Reading antibody mutations against a DUF4258 protein

The target is a DUF4258 domain-containing protein from Acidithiobacillus: MDLTLTEHAAFAVQRRGIKVEWIEAAILTPDKTEVRDGKQSFLKCHGERGKMLRVVTREDNHHHVITVYFDRRASC

The starting antibody Fv, numbered sequentially along each chain: VH: QVQLVQSGAEVKKPGASVKVSCKAFGYTFTLNTIHWVRQAPGQGLEWVGWILPKFGIIKYAQKFQGRVTMTRDTSISTAYMELSRLRSDDTAVYYCARNNPDYSYGAFDVWGQGTMVTVSS VL: DIQMTQSPSSVSASVGDRVTIACRASQDIEDNLNWYQQRPGKAPQLLIYAADKLQSGVPSRFSGSGSGTDFTLTINSLQPEDFATYYCQQFYEPPLTFGGGTKLEIK

Here is the predicted structure of the unmutated complex.
């Protein structure tokens, strides 16, 4: 998968210990998707962490990652 | 074993450039950010910037913006930091360090041995 | 930029002593605080990450505590090999910044 990450997303993966493979999996096989504030979200339960990973992309380009985080408000 | 091996010491004149290499062993180079940190003699640690090798995404400390360039060659698992228009206060040991995402927190878990760069007339 | 203030700048102590080193952030950094040990002539080594988590291979006499703006590194029962300089470092936002260091001298 040919992803583009913003500087913000690239720092978020470092601070939060998020692997690029997890981002790719969330985009390819999400458990949920949302559109919020003009941006696309892909949500996938990450079994190793027991947490919902949220990947936020541009609505018009799902390979352009704006940010990523474990969303504590969404339950697996 | 995971390690970072840096190029040897450099002596430069003011106005020159230096390019320091950092070769990674024992882990997947492309997926872990490499940071550069320097330490002037007898001084503390100063962050210079980072590169994420897979995507070539970079961030520089503002102090170095316009003088530093971070690059990589993924085919040989090597990161580079080039600092131009050197001046005497650039004299320091330059370290590369790996960010380890496996702990769910950012931290520099592996450091290179350091490269002394001396800038003197 | 987030400023990291360490105190004391140096401390002299005896083998077996308990030593504490303080680190204060200029803003709330949550638990995004790391501690490094640097022995003379060597690269820094990670001791503590995420404020209070011990890096693999680090002796249990080292511990970290704190959150928000105030953090502490504690060495219980100081050993001769603990002679080094200690740095705190925030990983909350760029530019990543270090404390000024604390030099621990063994008497």
């Amino acid at each position: 998968m040919d992803l583009t990450l913003t500087e913000h997303a690239a720092f978020a993966v470092q601070r939060r210990g998020i692997k690029v493979e997890w981002i790719e999996a969330a985009i390819l096989t999400p458990d949920k998707t949302e559109v919020r504030d003009g941006k696309q979200s892909f949500l996938k339960c990450h079994g190793e962490r027991g947490k919902m990973l949220r990947v936020v992309t541009r609505e018009d380009n799902h390979h352009h990652v704006i940010t990523v985080y474990f969303d504590r408000r969404a339950s697996c | 074993q995971v390690q970072l091996v840096q190029s040897g010491a450099e002596v430069k004149k003011p106005g020159a450039s230096v390019k320091v290499s950092c070769k990674a062993f024992g882990y997947t180079f492309t997926l872990n950010t490499i940071h550069w940190v320097r330490q002037a003699p007898g001084q503390g640690l100063e962050w210079v910037g980072w590169i994420l090798p897979k995507f070539g995404i970079i961030k520089y400390a503002q102090k170095f913006q316009g003088r530093v360039t971070m690059t990589r060659d993924t085919s040989i698992s090597t990161a580079y930091m080039e600092l131009s228009r050197l001046r005497s206060d650039d004299t320091a040991v330059y370290y590369c360090a790996r960010n380890n995402p496996d702990y769910s927190y950012g931290a520099f878990d592996v450091w290179g041995q350091g490269t002394m760069v001396t800038v003197s007339s | 930029d987030i400023q990291m203030t360490q105190s004391p700048s140096s401390v002299s102590a005896s083998v077996g002593d308990r030593v504490t080193i303080a680190c204060r952030a200029s803003q709330d950094i949550e638990d995004n605080l790391n501690w490094y040990q640097q022995r003379p002539g060597k690269a820094p080594q990670l001791l503590i990450y995420a404020a209070d988590k011990l890096q693999s291979g680090v002796p249990s006499r080292f511990s970290g505590s704190g959150s928000g703006t105030d953090f502490t590194l504690t060495i219980n029962s100081l050993q001769p090999e603990d002679f080094a300089t200690y740095y705190c470092q925030q990983f909350y936002e760029p530019p990543l910044t270090f404390g000024g260091g604390t030099k621990l001298e063994i008497k």

All structures and binding outcomes here are computed predictions, not measurements.

1. Light-chain Phe91 rests against target Phe11, Gln14 and Arg15. Is p.Phe91Tyr a neutral change for binding? Prediction: no, it is detrimental, and the starting design remains the reference. The variant cannot be placed reliably on the target; perhaps the added hydroxyl lacks room or a hydrogen-bond partner.

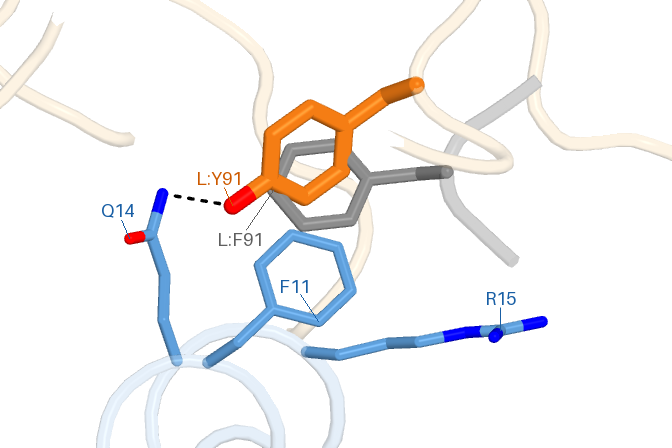
Light-chain p.Phe91Tyr, with the old side chain gray, the new one orange, and target Phe11, Gln14 and Arg15 blue. Here and below, any dashes link polar atoms that lie close in one sampled model; a bond that most other predictions lack is treated as absent in the text.

2. Heavy-chain Pro101 lies against target Gly17, while heavy-chain Gly106 hydrogen-bonds, backbone to backbone, with target Gln14 and Arg15. Suppose p.Pro101Glu + p.Gly106Asn were introduced: what would happen to binding? Prediction: it would probably weaken greatly. No dependable complex emerges. The loop may need proline's rigidity, glycine's compactness, or both.

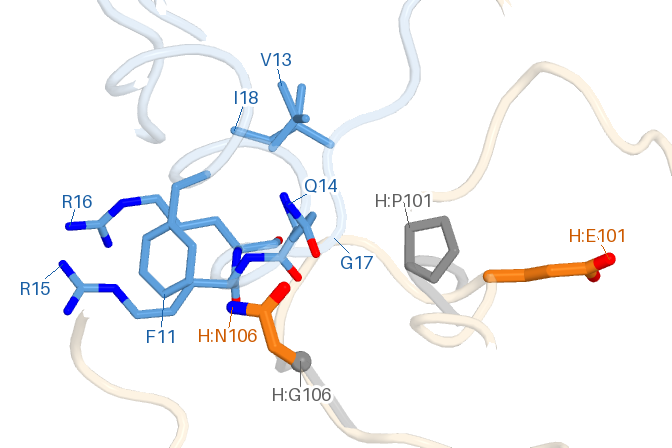
Heavy-chain p.Pro101Glu + p.Gly106Asn, overlaid on the reference pose beside target Gln14, Arg15 and Gly17.

3. Heavy-chain Asn99 contacts target Gln14, and light-chain Asn32 contacts target Arg15. Before we order heavy-chain p.Asn99Thr + light-chain p.Asn32Trp, does the pair hurt binding? Prediction: yes, binding suffers. The new contacts are uncertain, and either branched threonine or bulky tryptophan could be responsible.

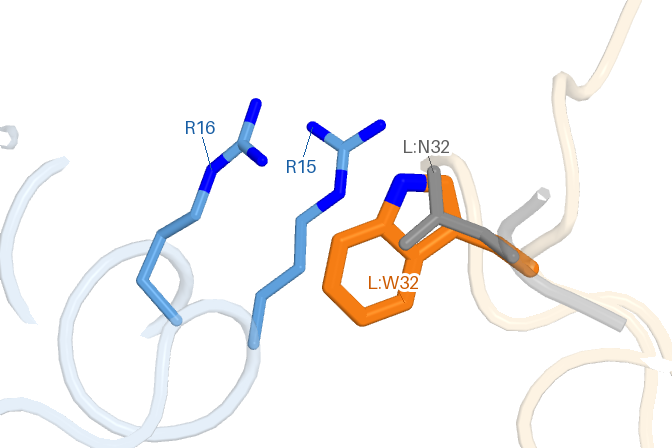
Light-chain p.Asn32Trp beside target Arg15 and Arg16.

4. Heavy-chain Tyr105 only grazes target Gln14, Arg15 and Gly17, while light-chain Asn32 meets target Arg15. Does heavy-chain p.Tyr105Lys + light-chain p.Asn32Tyr bind more tightly than the reference? Prediction: yes, more tightly, and this variant becomes the reference. The lysine makes little contact, whereas the new tyrosine lies against target Arg15. Heavy-chain Lys54 and Pro101 gain packing with target Val20 and Lys19, respectively, and light-chain Phe91 loses it with target Arg15. An aromatic ring may suit arginine's flat, charged end, though neither mutation is tested alone.

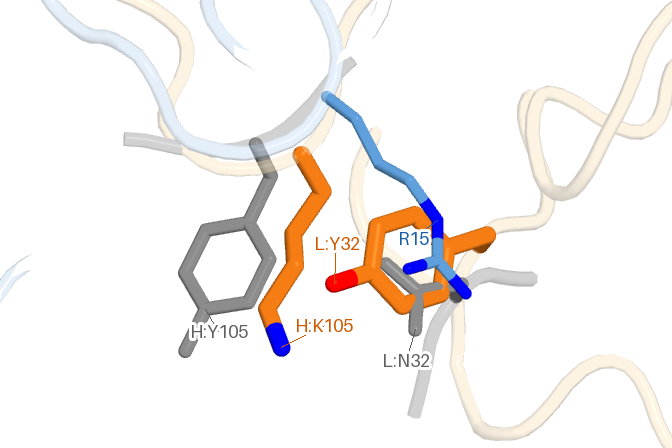
Heavy-chain p.Tyr105Lys + light-chain p.Asn32Tyr around target Arg15.

5. Heavy-chain Lys54 touches target Val20 and forms a salt bridge with target Glu24; light-chain Pro94 meets target Phe11. If we introduce heavy-chain p.Lys54His + light-chain p.Pro94Phe, should we expect improvement? Prediction: no, expect a steep decline. With no trustworthy arrangement to inspect, lost charge and crowding around target Phe11 remain only possibilities.

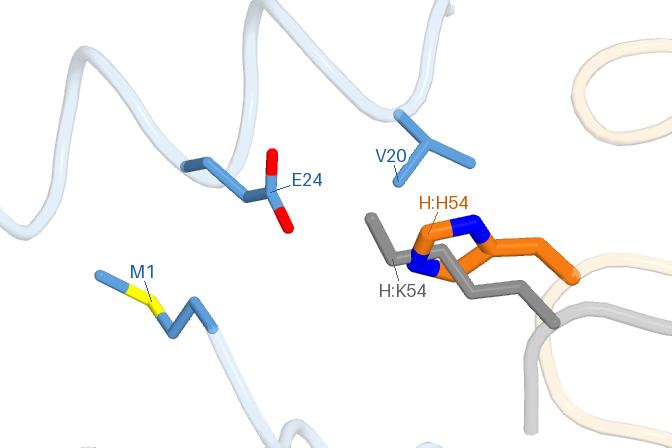
Heavy-chain p.Lys54His with target Met1, Val20 and Glu24.

6. Heavy-chain Gly106 now only brushes target Gln14 and Arg15, and light-chain Phe91 sits against target Phe11 and Gln14. Is heavy-chain p.Gly106Tyr + light-chain p.Phe91Asp neutral? Prediction: no, it is highly detrimental. The binding geometry is unresolved. Tyrosine may crowd the loop, and aspartate may bring charge into a nonpolar contact.

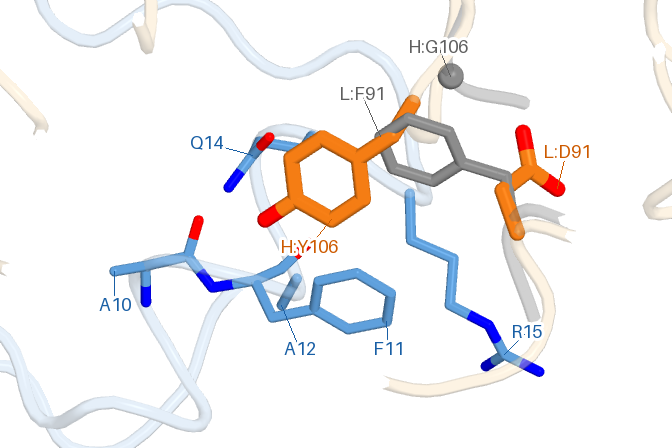
Heavy-chain p.Gly106Tyr + light-chain p.Phe91Asp, overlaid on the reference pose near target Phe11, Gln14 and Arg15.

7. Suppose light-chain p.Phe91Gly alone replaced the ring that meets target Phe11 and Gln14. What would happen to binding? Prediction: it would probably weaken sharply. No convincing complex forms in the model. Glycine likely leaves a cavity and loosens the loop.

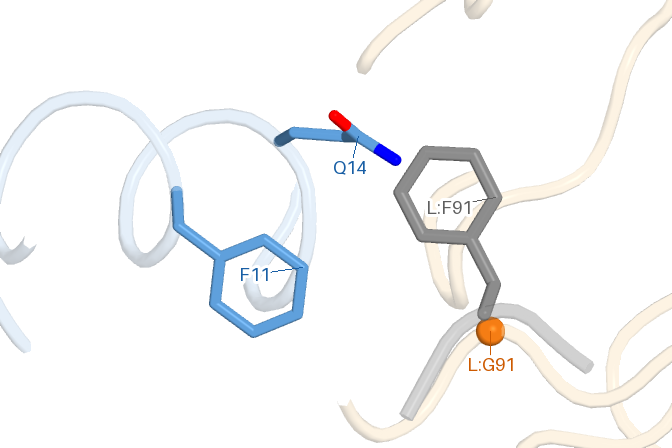
Light-chain p.Phe91Gly beside target Phe11 and Gln14.

8. Heavy-chain Leu52 scarcely reaches target Leu5 and Ala10. Before p.Leu52Phe goes on the order sheet, does it hurt binding? Prediction: no, it helps greatly, and it joins the reference. Phenylalanine settles against target Ala10 and Val13, probably filling space along the helix with its larger hydrophobic surface. The gain comes despite losing the salt bridge between heavy-chain Lys54 and target Glu24.

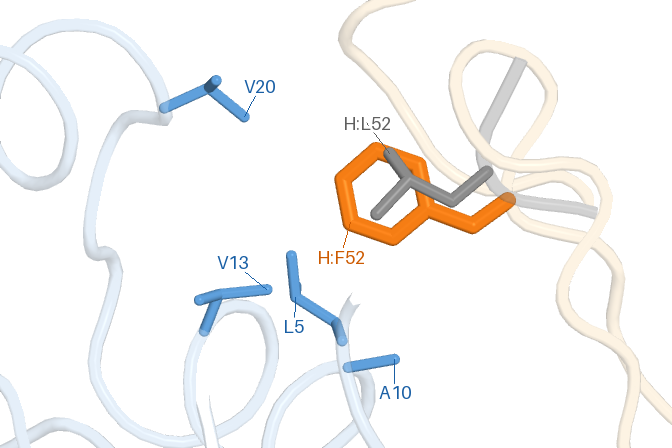
Heavy-chain p.Leu52Phe among target Leu5, Ala10, Val13 and Val20.

9. Light-chain Tyr92 leans on target Arg15 and hydrogen-bonds to it through the binder's backbone. Does the p.Tyr92Phe variant bind more tightly than the reference? Prediction: no, about as tightly, so tyrosine stays. Both interactions persist, suggesting that the hydroxyl contributes little.

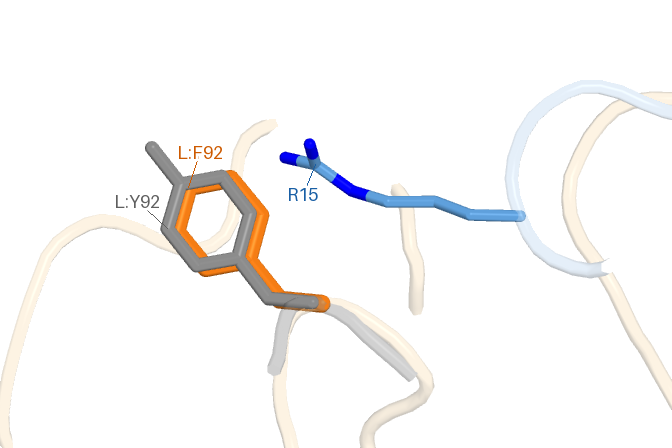
Light-chain p.Tyr92Phe next to target Arg15.

10. Light-chain Glu93 skims target Phe11, while light-chain Leu96 presses against it. If we introduce p.Glu93Ala + p.Leu96Glu, should the binder improve? Prediction: no, expect a large decline. The alanine remains peripheral, and the new glutamate hardly reaches target Phe11 and Gln14. Heavy-chain Trp50 also loses its packing with target Phe11, although heavy-chain Phe52 gains contact with target Val20. Replacing a hydrophobic neighbor of target Phe11 with a charge is the likelier cause, but it is not isolated.

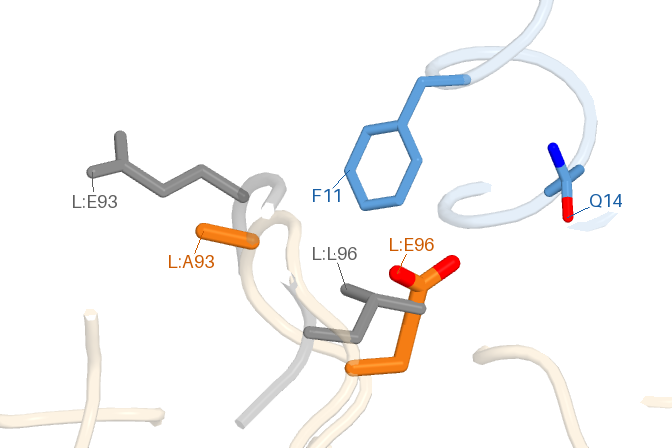
Light-chain p.Glu93Ala + p.Leu96Glu with target Phe11 and Gln14.

11. Heavy-chain Asn99 meets target Gln14, and in the current reference light-chain Phe91 contacts target Phe11, Gln14 and Arg15. Is heavy-chain p.Asn99Ala + light-chain p.Phe91Glu neutral for binding? Prediction: no, it is strongly detrimental. The model cannot settle on an interface. Burying glutamate could be costly, and shortening the asparagine may contribute.

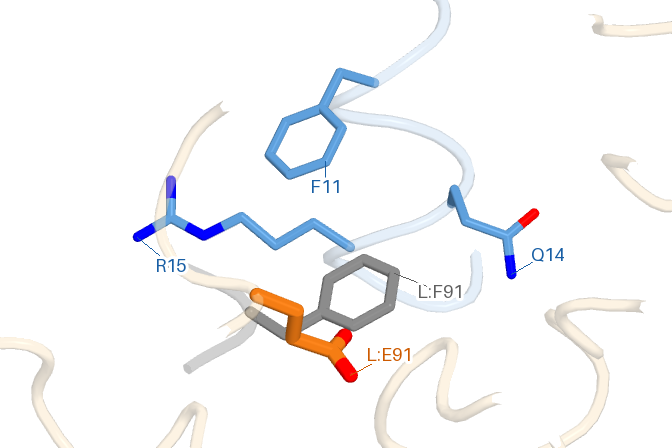
Light-chain p.Phe91Glu beside target Phe11, Gln14 and Arg15.

12. Heavy-chain Ile57 rests on target Leu5 and Ala10. Suppose p.Ile57Asn were introduced: how would binding respond? Prediction: it would likely improve, and the mutation is carried forward. Asparagine keeps the contact with target Ala10 and hydrogen-bonds to the backbone of target Leu5. Elsewhere, heavy-chain Phe52 reaches target Val20, and the backbone of heavy-chain Pro101 hydrogen-bonds to target Arg49. The amide plausibly satisfies a polar backbone group that isoleucine's side chain cannot.

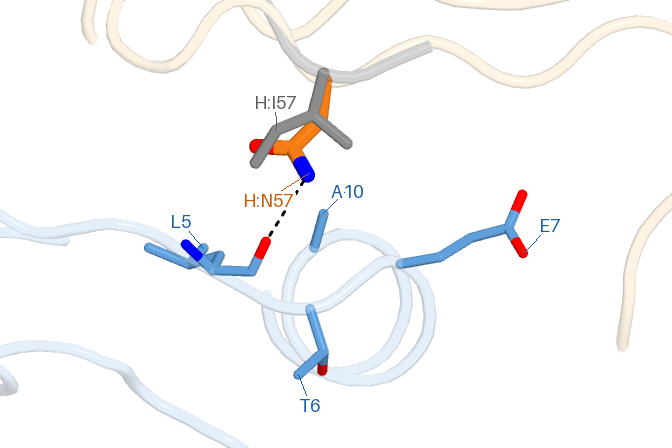
Heavy-chain p.Ile57Asn with target Leu5, Thr6, Glu7 and Ala10.

13. Heavy-chain Asn99 still lies against target Gln14. Before we order p.Asn99Lys, does it hurt binding? Prediction: yes, binding suffers badly. The new contacts cannot be assigned reliably, but a long, charged side chain probably fits poorly here.

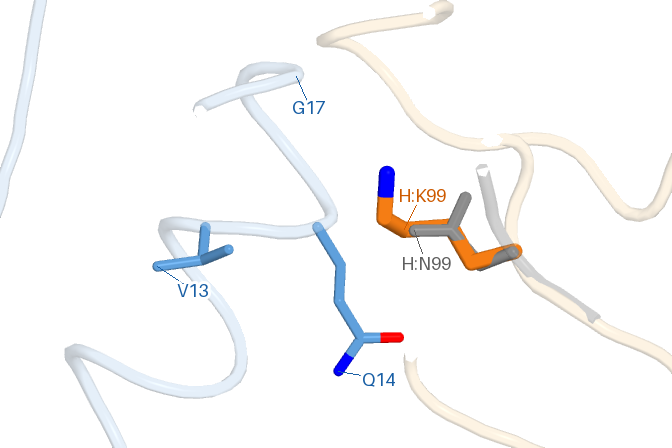
Heavy-chain p.Asn99Lys, overlaid on the reference pose near target Val13, Gln14 and Gly17.

14. Heavy-chain Phe52 covers target Ala10, Val13 and Val20; light-chain Phe91 touches target Phe11, Gln14 and Arg15. Does heavy-chain p.Phe52Val + light-chain p.Phe91Trp bind more tightly than the reference? Prediction: no, far less tightly. Valine merely grazes target Ala10, and tryptophan keeps target Phe11 and Gln14 but not Arg15. Heavy-chain Leu31 loses its packing with target Val20, and heavy-chain Thr33 its hydrogen bond to target Gln14, though heavy-chain Lys54 regains its salt bridge to target Glu24. Valine may underfill its site, tryptophan may overfill its own, or both.

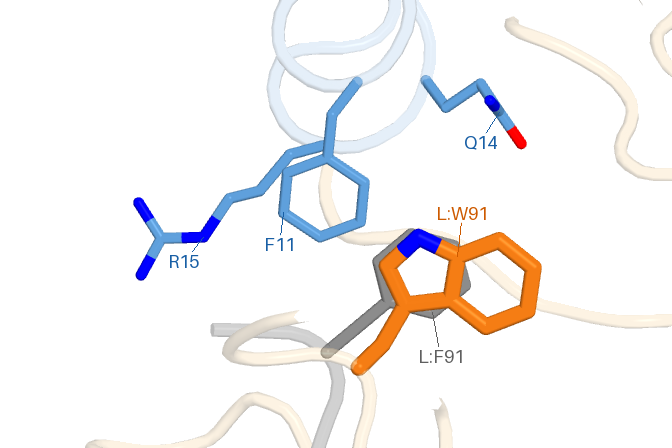
Light-chain p.Phe91Trp with target Phe11, Gln14 and Arg15.

15. Heavy-chain Asn57 hydrogen-bonds to the backbone of target Leu5 and contacts target Ala10. If we introduce p.Asn57Ser, should we expect improvement? Prediction: no, expect a decline. Serine hardly reaches either residue. Heavy-chain Pro101 also loses its bond to target Arg49, and light-chain Phe91 its packing with target Arg15. Polarity alone seems insufficient without asparagine's reach.

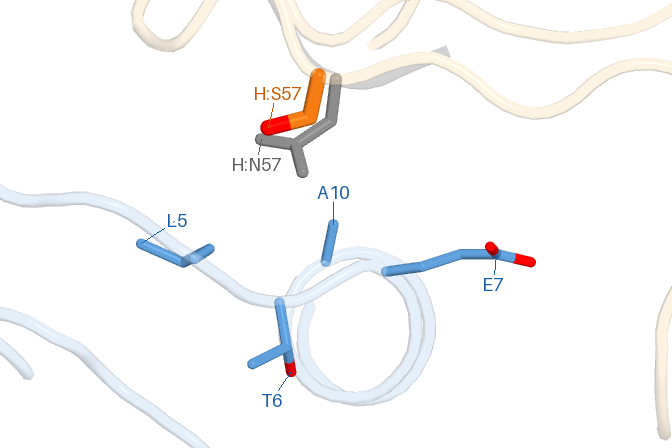
Heavy-chain p.Asn57Ser with target Leu5, Thr6, Glu7 and Ala10.

The best design is variant 12, predicted to bind far better than the start and modelled with a confident interface. It carries heavy-chain p.Leu52Phe + p.Ile57Asn + p.Tyr105Lys and light-chain p.Asn32Tyr: VH: QVQLVQSGAEVKKPGASVKVSCKAFGYTFTLNTIHWVRQAPGQGLEWVGWIFPKFGNIKYAQKFQGRVTMTRDTSISTAYMELSRLRSDDTAVYYCARNNPDYSKGAFDVWGQGTMVTVSS VL: DIQMTQSPSSVSASVGDRVTIACRASQDIEDYLNWYQQRPGKAPQLLIYAADKLQSGVPSRFSGSGSGTDFTLTINSLQPEDFATYYCQQFYEPPLTFGGGTKLEIK

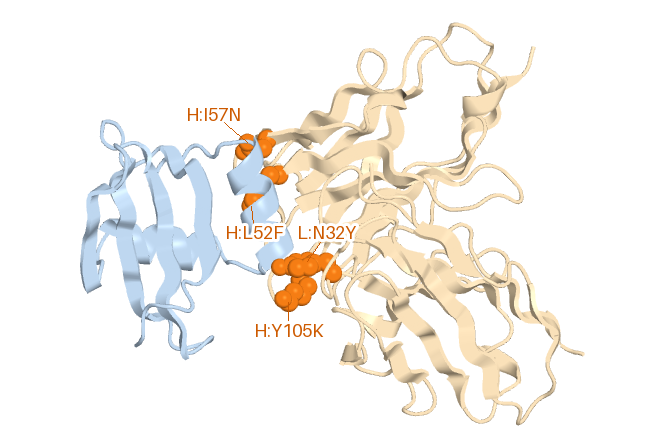
The final complex, with the target pale blue, the binder pale orange, and side chains that differ from the start as orange spheres.

The predictions favor a close fit along the target helix from Ala10 to Arg15. Phenylalanine suits heavy-chain position 52, spanning target Ala10, Val13 and nearby Val20. Target Phe11 takes hydrophobic neighbors: heavy-chain Trp50 and light-chain Phe91, Pro94 and Leu96. Every variant replacing light-chain Phe91 fares worse, even with tyrosine. Target Gln14 takes polar partners in heavy-chain Thr33, His35 and Asn99. Target Arg15 is met by rings at light-chain positions 32 and 92, with tyrosine and phenylalanine about equal at the latter.

Beside the helix, the predictions favor asparagine at heavy-chain position 57, long enough to bond to the target backbone. Heavy-chain Lys59 and Asp102 pair with target Glu7 and Lys19, though neither is tested, while the bridge to target Glu24 appears dispensable. Heavy-chain Lys105 sits near the like charge of target Arg72, and its own value is unresolved. The changes to avoid are lysine at heavy-chain position 99 and, on the less direct evidence of paired mutations, acidic side chains beside target Phe11, a small residue at heavy-chain position 52, and added bulk at heavy-chain Gly106.